Picture a phenylalanine on a helix, its oily ring surrounded by aspartates and glutamates. That ring marked our site on a DUF982 domain-containing protein from the Rhizobium/Agrobacterium group, and the binder was an antibody Fv. Every structure and outcome I will describe was computed, and none was confirmed by experiment.

Here is the target: MANTLFDKPLFVKTSRYVQELASLEDVFDFLDEWPIDKRGDTYEVLSKACRMAAQGIFPLPAIRENVRRFLLKERVLANIEEVPLFAGRTTDRNLGS

Here is the starting antibody: VH: QVQLQESGAELVRPGASVKLSCKASGYNSKNYYMNWVKQRPGQGLEWIGNIILSSGDTNYNQKFKDKATLTVDKSSNTAYIQLSSPTSEDSAVYYCTRSGERRSYWGQGTTLTVSA VL: DIQLTQSPALMSASPGEKVTMTCSASSSVDQLYWYQQKPRSSPKPWIYLTSFLLSGVPARFSGSGSGTSYSLTISSMEAEDAATYYCQQSSRSSITFGGGTKLELK

The two are predicted to dock like this:
């Protein structure tokens, strides 16, 4: 598993939470959960490009940009400034468990 | 997180119709392909076909086109496989599975025994 | 209409030995997937996209290949690796499995 890490993550907003896409693996997980009825030509082109990137054929930075454009087109790209505020762990309650 | 629960083992006579089930649960469990896979004792895996749980659209392996009928009950998020005119060749474990590049889910398998 | 042929059908290995098994496709495939199956259990996804290990798969496993020729390698056999391994390819709406390689502990 050579380097599949993006230089900067992408963030996907869903109705329940924000999902971080930091790597090609994260992108595959995201695409695996993408609804079948929304899997049109842009989904198929992106999926093929991601598989080519896994084989070392397609550059990883180009994949990140293609994923970003897909998220924007599907209106699920999250504002990165909102996401880091909540990237902390959980907690809770201090501590105590 | 998707979970697939298959129906229990079945023993049927040759020719008696049989219908096996696979209930999908979890978030985003409907708008995906559910695949059926056959495995005879001591043998490999054979893909039978698939069905989209939300629409009922199907694809079949031609080998099984006249043997298997795939259906869904959308309200219970349950996929079914019906086997016509079962013979001893149909005795096998039947798996339901939802596959992706990284996220694949498998049922526990249903053993079907067709005996005289 | 792609056929996958796995070789050998049966093999054994002692603890610590390197294990290599192959999967040949009748025509070129995009990506190959591997499953591990133990008796009385459903197949478990093991390697996806030819060479990537699923979570929890030990690092001693690797996959490689392209076109029509693919392999799964275990760098050092362990007792728990005894299982049957299946290769798989998928097209847009269909799936093909290989016949399996049964790996036994010697």
């Amino acid at each position: 598993m050579a380097n599949t890490l993006f230089d900067k993550p992408l963030f996907v907003k869903t109705s329940r939470y924000v999902q971080e896409l930091a790597s090609l693996e994260d992108v595959f997980d995201f695409l695996d959960e993408w609804p079948i009825d929304k899997r049109g030509d842009t989904y198929e082109v992106l999926s093929k490009a991601c598989r080519m990137a896994a084989q070392g054929i397609f550059p990883l930075p180009a994949i990140r940009e293609n994923v970003r454009r897909f998220l924007l087109k599907e209106r699920v790209l999250a504002n990165i400034e909102e996401v880091p505020l909540f990237a902390g762990r959980t907690t809770d309650r201090n501590l105590g468990s | 997180q998707v979970q697939l629960q298959e129906s229990g083992a079945e023993l049927v006579r040759p020719g008696a119709s049989v219908k096996l089930s696979c209930k999908a649960s979890g978030y985003n469990s409907k708008n995906y392909y559910m695949n059926w896979v056959k495995q005879r004792p001591g043998q490999g895996l054979e893909w039978i076909g698939n069905i989209i749980l939300s629409s009922g659209d199907t694809n079949y392996n031609q080998k099984f086109k006249d043997k298997a009928t795939l259906t869904v009950d959308k309200s219970s998020n349950t996929a079914y496989i019906q086997l016509s005119s079962p013979t001893s060749e149909d005795s096998a474990v039947y798996y339901c599975t939802r596959s992706g590049e990284r996220r694949s889910y498998w049922g526990q398998g249903t053993t079907l025994t067709v005996s005289a | 209409d792609i056929q996958l042929t796995q070789s050998p059908a049966l093999m054994s290995a002692s603890p610590g030995e390197k294990v290599t098994m192959t999967c040949s496709a009748s025509s070129s495939v995009d990506q190959l997937y591997w499953y591990q199956q133990k008796p009385r259990s459903s197949p478990k996804p093991w390697i996806y996209l030819t060479s990537f290990l699923l979570s929890g798969v030990p690092a001693r496993f690797s996959g490689s290949g392209s076109g029509t020729s693919y392999s799964l390698t275990i760098s050092s056999m362990e007792a728990e690796d005894a299982a049957t391994y299946y290769c798989q390819q998928s097209s847009r709406s269909s799936i093909t499995f290989g016949g399996g390689t049964k790996l036994e502990l010697k």

Numbering runs sequentially along each chain. Antibody residues carry HC or LC, for heavy or light chain, and unlabelled residues belong to the target.

At the outset, the third heavy-chain loop lay against the acidic helix, while LC Tyr48 and LC Leu49 rested on that ring, Phe28.

We began with HC N31Y/R102S and LC Y48N, and the predicted complex was far less stable. HC Asn31 had hydrogen-bonded to Ile36 and Asp37, HC Arg102 had paired with Asp29, and LC Tyr48 had touched Phe28. No reliable structure emerged, so I could not apportion the damage.

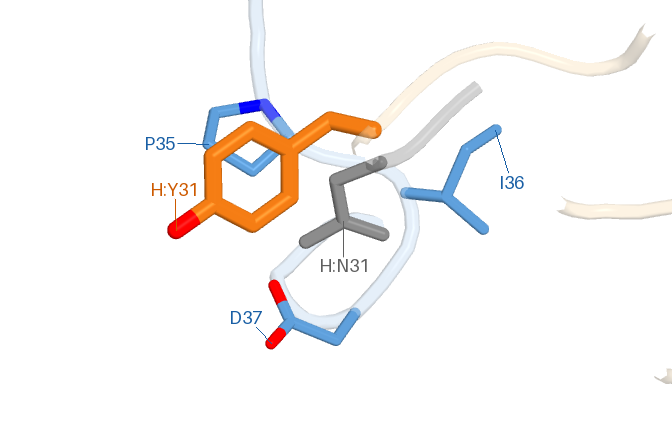
HC N31Y, laid onto the parent's pose near Pro35, Ile36 and Asp37, with the old side chain gray, the new one orange and target residues blue. Each close-up shows one of several predicted models, with close polar atoms joined by dashes; some don't hold up in repeat predictions, and the text doesn't count them.

With HC R102S alone, predicted affinity was badly compromised. The arginine had lain across Glu25, Phe28 and Asp29, and its backbone had bonded to Asp32. Serine left the binding mode uncertain, suggesting that this parent sequence depended on arginine's reach or charge.

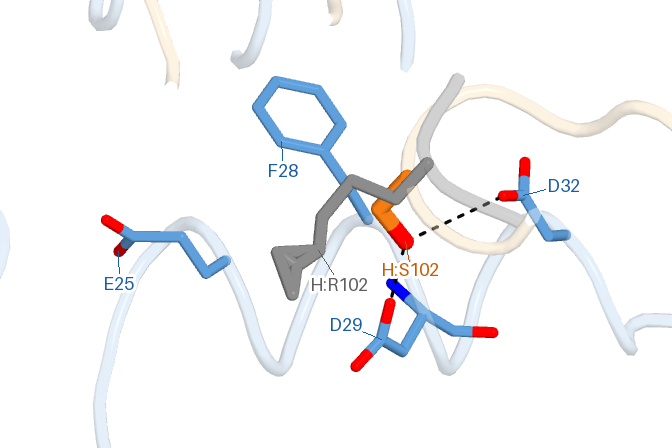
HC R102S beside Glu25, Phe28, Asp29 and Asp32.

With HC R102L in place, the modelled binder underperformed the parent sequence. Leucine still touched Glu25 and Phe28, but the Asp29 salt bridge and the bond to Asp32 disappeared. Hydrophobic bulk apparently replaced only part of what arginine had supplied.

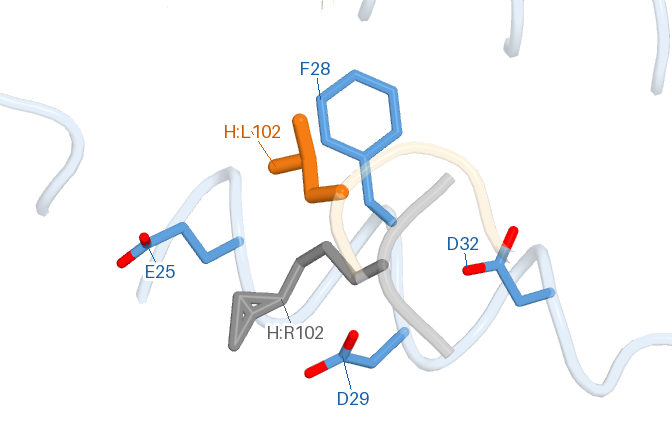
HC R102L with Glu25, Phe28, Asp29 and Asp32.

The next round assessed HC N28Y/R102S with LC F52N, which was predicted to outperform the parent sequence and so replaced it. HC Asn28 had only grazed Glu33, whereas tyrosine reached Tyr17 and Gln19. LC Asn52 kept contact with Ala54 and added a hydrogen bond to its backbone. The antibody shifted, leaving HC Ser102 against Phe28. Notice that this same serine had been costly alone. Its partners presumably supported an arrangement that no longer needed the arginine.

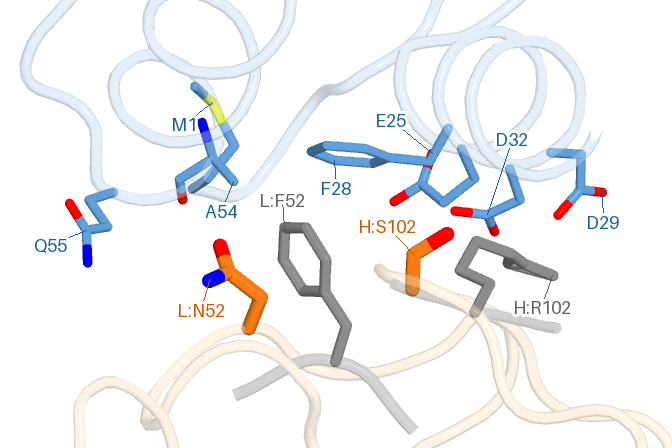
HC R102S and LC F52N near Glu25, Phe28, Asp29 and Ala54.

Once the binder acquired HC Y27K/Y28H/R103H, the modelled complex became much less stable. The tyrosines had contacted Glu33, Tyr17 and Gln19, and HC Arg103 had formed salt bridges with Asp26 and Asp29. Histidine, shorter and mostly neutral, seemed a poor partner for those acids, but there was no dependable structure to check.

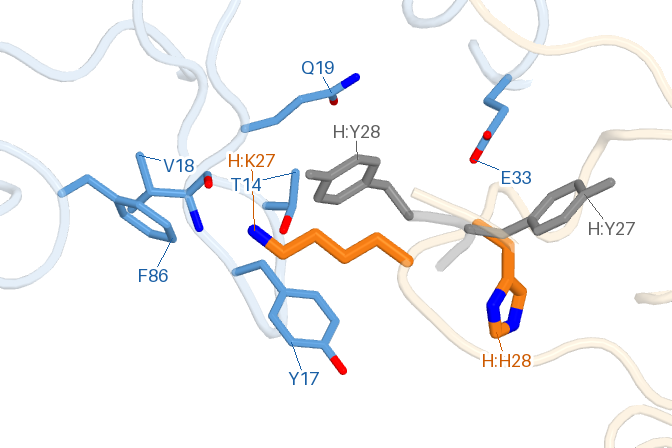
HC Y27K/Y28H, laid onto the parent's pose near Tyr17, Gln19 and Glu33.

Predicted affinity for HC S99D/S102R with LC L54F fell sharply. Of the replaced residues, only HC Ser102 had touched the target consistently, at Phe28, and the variant found no convincing placement. Arginine may no longer have suited the shifted interface, or the added aspartate may have disfavored an acidic surface.

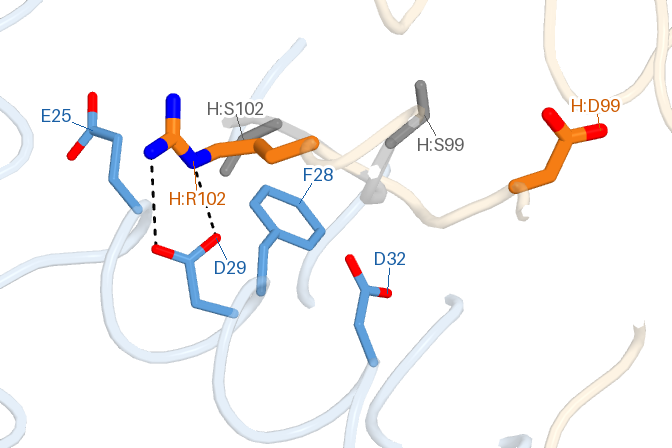
HC S99D/S102R near Glu25, Phe28, Asp29 and Asp32.

Carrying HC Y28F/R98Q/S102P, the binder was expected to fall far short of the parent sequence. These substitutions removed the hydroxyl from the ring beside Tyr17, took away the charge paired with Glu33, and put a rigid proline where serine had met Phe28. With no trustworthy structure, each remained a suspect.

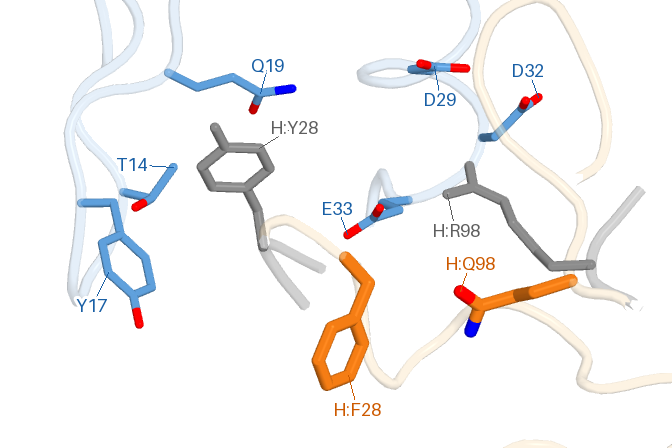
HC Y28F/R98Q, laid onto the parent's pose near Tyr17, Gln19 and Glu33.

We assessed HC S99I, and the prediction put it ahead, making it the parent sequence. Neither serine nor isoleucine touched the target steadily, so direct contact did not explain the gain. However, an unfavorable approach between HC Glu101 and Asp32, both negative, went away. Perhaps the branched side chain adjusted the loop.

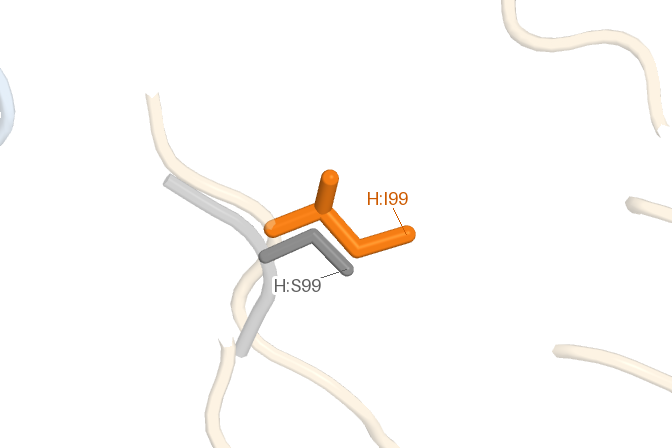
HC S99I, with no target residue near enough to draw.

Given HC Y28T/I99L/S102R, the complex was predicted to be far less stable. HC Tyr28 had by then rested on Thr14 and Tyr17, while threonine only brushed Glu33. HC Leu99 made no lasting contact. HC Arg102 regained its Asp29 salt bridge, but the antibody moved, and HC Ser29 and HC Arg98 lost hydrogen bonds to the target's backbone. A restored salt bridge evidently could not offset the other changes.

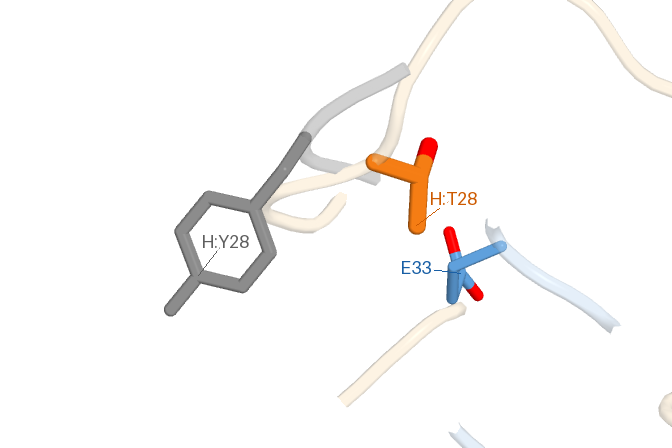
HC Y28T near Glu33, with the old binder laid onto the new pose.

For HC N31H/R103K/Y105Q, computed affinity dropped steeply. HC Asn31 had touched Pro35, HC Arg103 had bridged Asp26 and Asp29, and HC Tyr105 had hydrogen-bonded to Asp29. Lysine kept the charge but lacked arginine's broad, forked tip. That may have mattered, though the complex was too uncertain to tell.

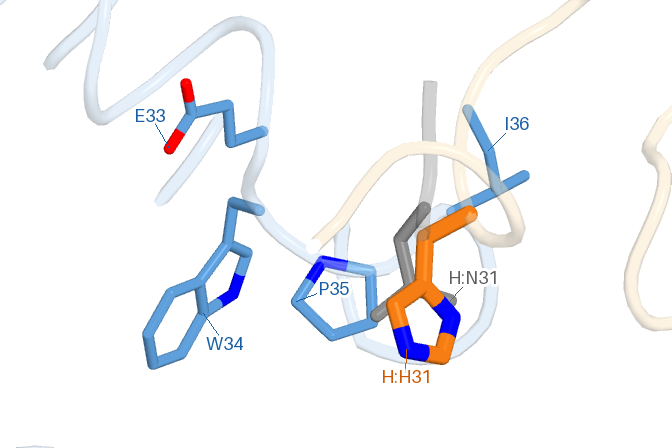
HC N31H beside Glu33, Trp34, Pro35 and Ile36.

With HC G100Y/E101M/R103H in place, the modelled binder trailed the parent sequence badly and had no well-defined position. A large ring replaced a glycine close to Asp32. Methionine could not reproduce HC Glu101's salt bridge to Arg51, and histidine again displaced the arginine serving Asp26 and Asp29. Crowding and lost charge pairing were both plausible causes.

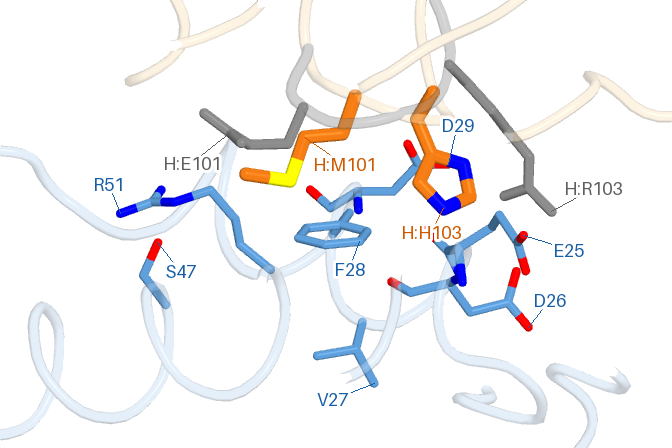
HC E101M/R103H, laid onto the parent's pose near Asp26, Phe28, Asp29 and Arg51.

Another round assessed HC Y32F/I52M with LC L49F, which was predicted to outbind the parent sequence and took its place. HC Phe32 stayed peripheral, and HC Met52 touched Ile36 as isoleucine had. LC Phe49 kept leucine's contacts with Phe28 and Arg51 and extended to Ala54, while LC Tyr48 left Phe28. A flat ring plausibly suited that patch, but no variant tested it alone.

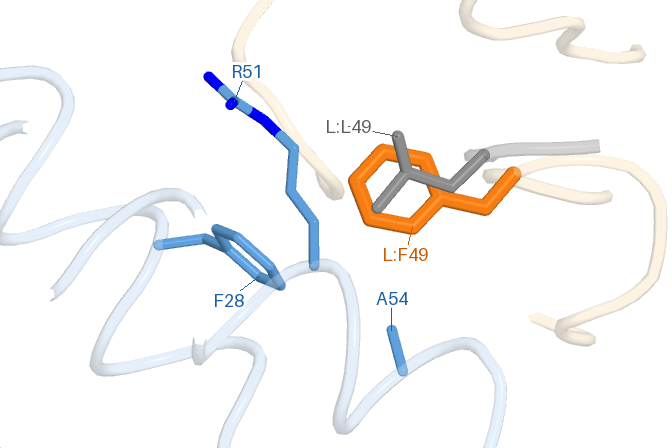
LC L49F with Phe28, Arg51 and Ala54.

When the binder acquired HC Y105H, the computed complex was less stable. Tyrosine had both lain against Asp29 and hydrogen-bonded to it, whereas histidine made no steady contact. The shorter side chain probably could not span the gap.

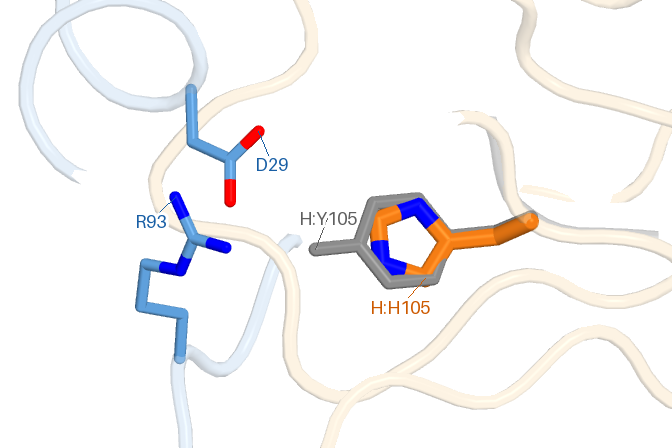
HC Y105H near Asp29 and Arg93.

Predicted affinity for HC S102M with LC Q31Y/Y48R was severely reduced. HC Met102 added contact with Glu25, and LC Tyr31 leaned on Arg51, which glutamine had only skimmed. But LC Arg48 lost tyrosine's hold on Glu25, despite its complementary charge. The antibody shifted, and HC Tyr28 and HC Ser29 lost their backbone bonds to Glu33. Those losses apparently outweighed the new packing.

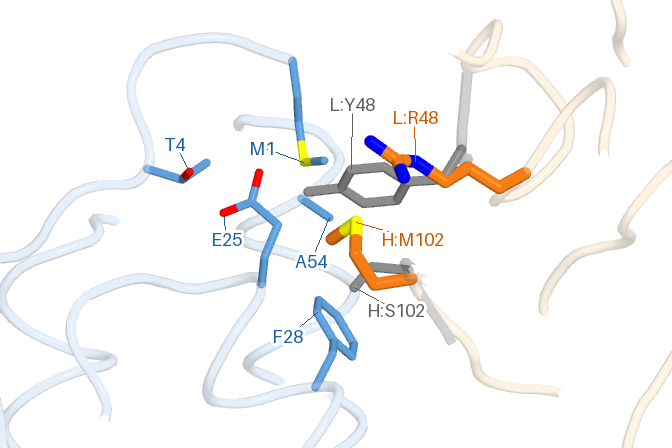
HC S102M and LC Y48R near Glu25, Phe28 and Ala54.

With HC G26Y/G100R/Y105H, the binder was expected to do far worse than the parent sequence, and no credible complex formed. HC Gly26 had bonded through its backbone to Asn94, and HC Gly100 had sat near Asp32. The histidine was already costly alone, and replacing the glycines may have added crowding or strain.

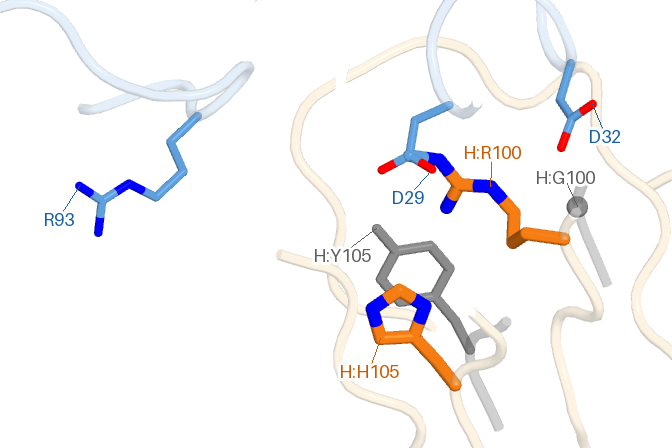
HC G100R/Y105H near Asp29, Asp32 and Arg93.

The best design therefore carried HC N28Y/Y32F/I52M/S99I/R102S and LC L49F/F52N. Its predicted binding was far better than the start's, with a confidently modelled interface.

Here is its sequence: VH: QVQLQESGAELVRPGASVKLSCKASGYYSKNFYMNWVKQRPGQGLEWIGNIMLSSGDTNYNQKFKDKATLTVDKSSNTAYIQLSSPTSEDSAVYYCTRIGESRSYWGQGTTLTVSA VL: DIQLTQSPALMSASPGEKVTMTCSASSSVDQLYWYQQKPRSSPKPWIYFTSNLLSGVPARFSGSGSGTSYSLTISSMEAEDAATYYCQQSSRSSITFGGGTKLELK

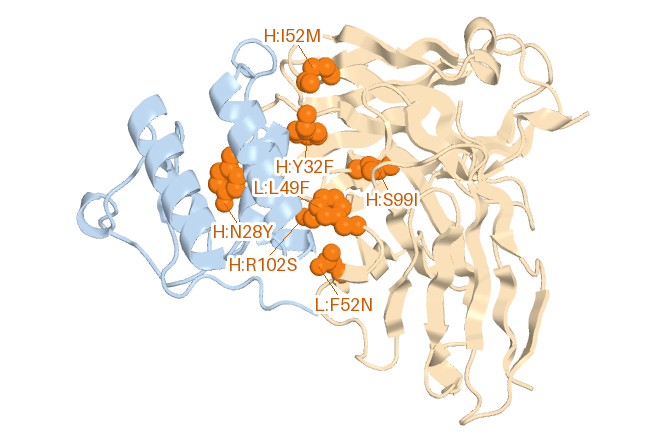
The whole final complex, with the target pale blue, the binder pale orange and side chains changed from the start as orange spheres.

So what did this target want? The predictions favored arginines at HC 98 and HC 103, facing Glu33, Asp26 and Asp29, and a glutamate at HC 101 opposite Arg51. They favored tyrosine at HC 105 for Asp29 and at LC 48 for Glu25. The best combinations also placed a tyrosine at HC 28 by the strand around Gln19, a phenylalanine at LC 49 against Phe28, and an asparagine at LC 52 bonding to Ala54. Away from direct contact, isoleucine was preferred to serine at HC 99.

HC 102 depended on context, favoring arginine in the starting arrangement and accepting serine after the shift. The predictions argued against histidine at HC 105 and, less cleanly because other substitutions came along, against replacing HC Arg103 or enlarging HC Gly100. Even on this acidic site, added positive charge was no guarantee of tighter predicted binding.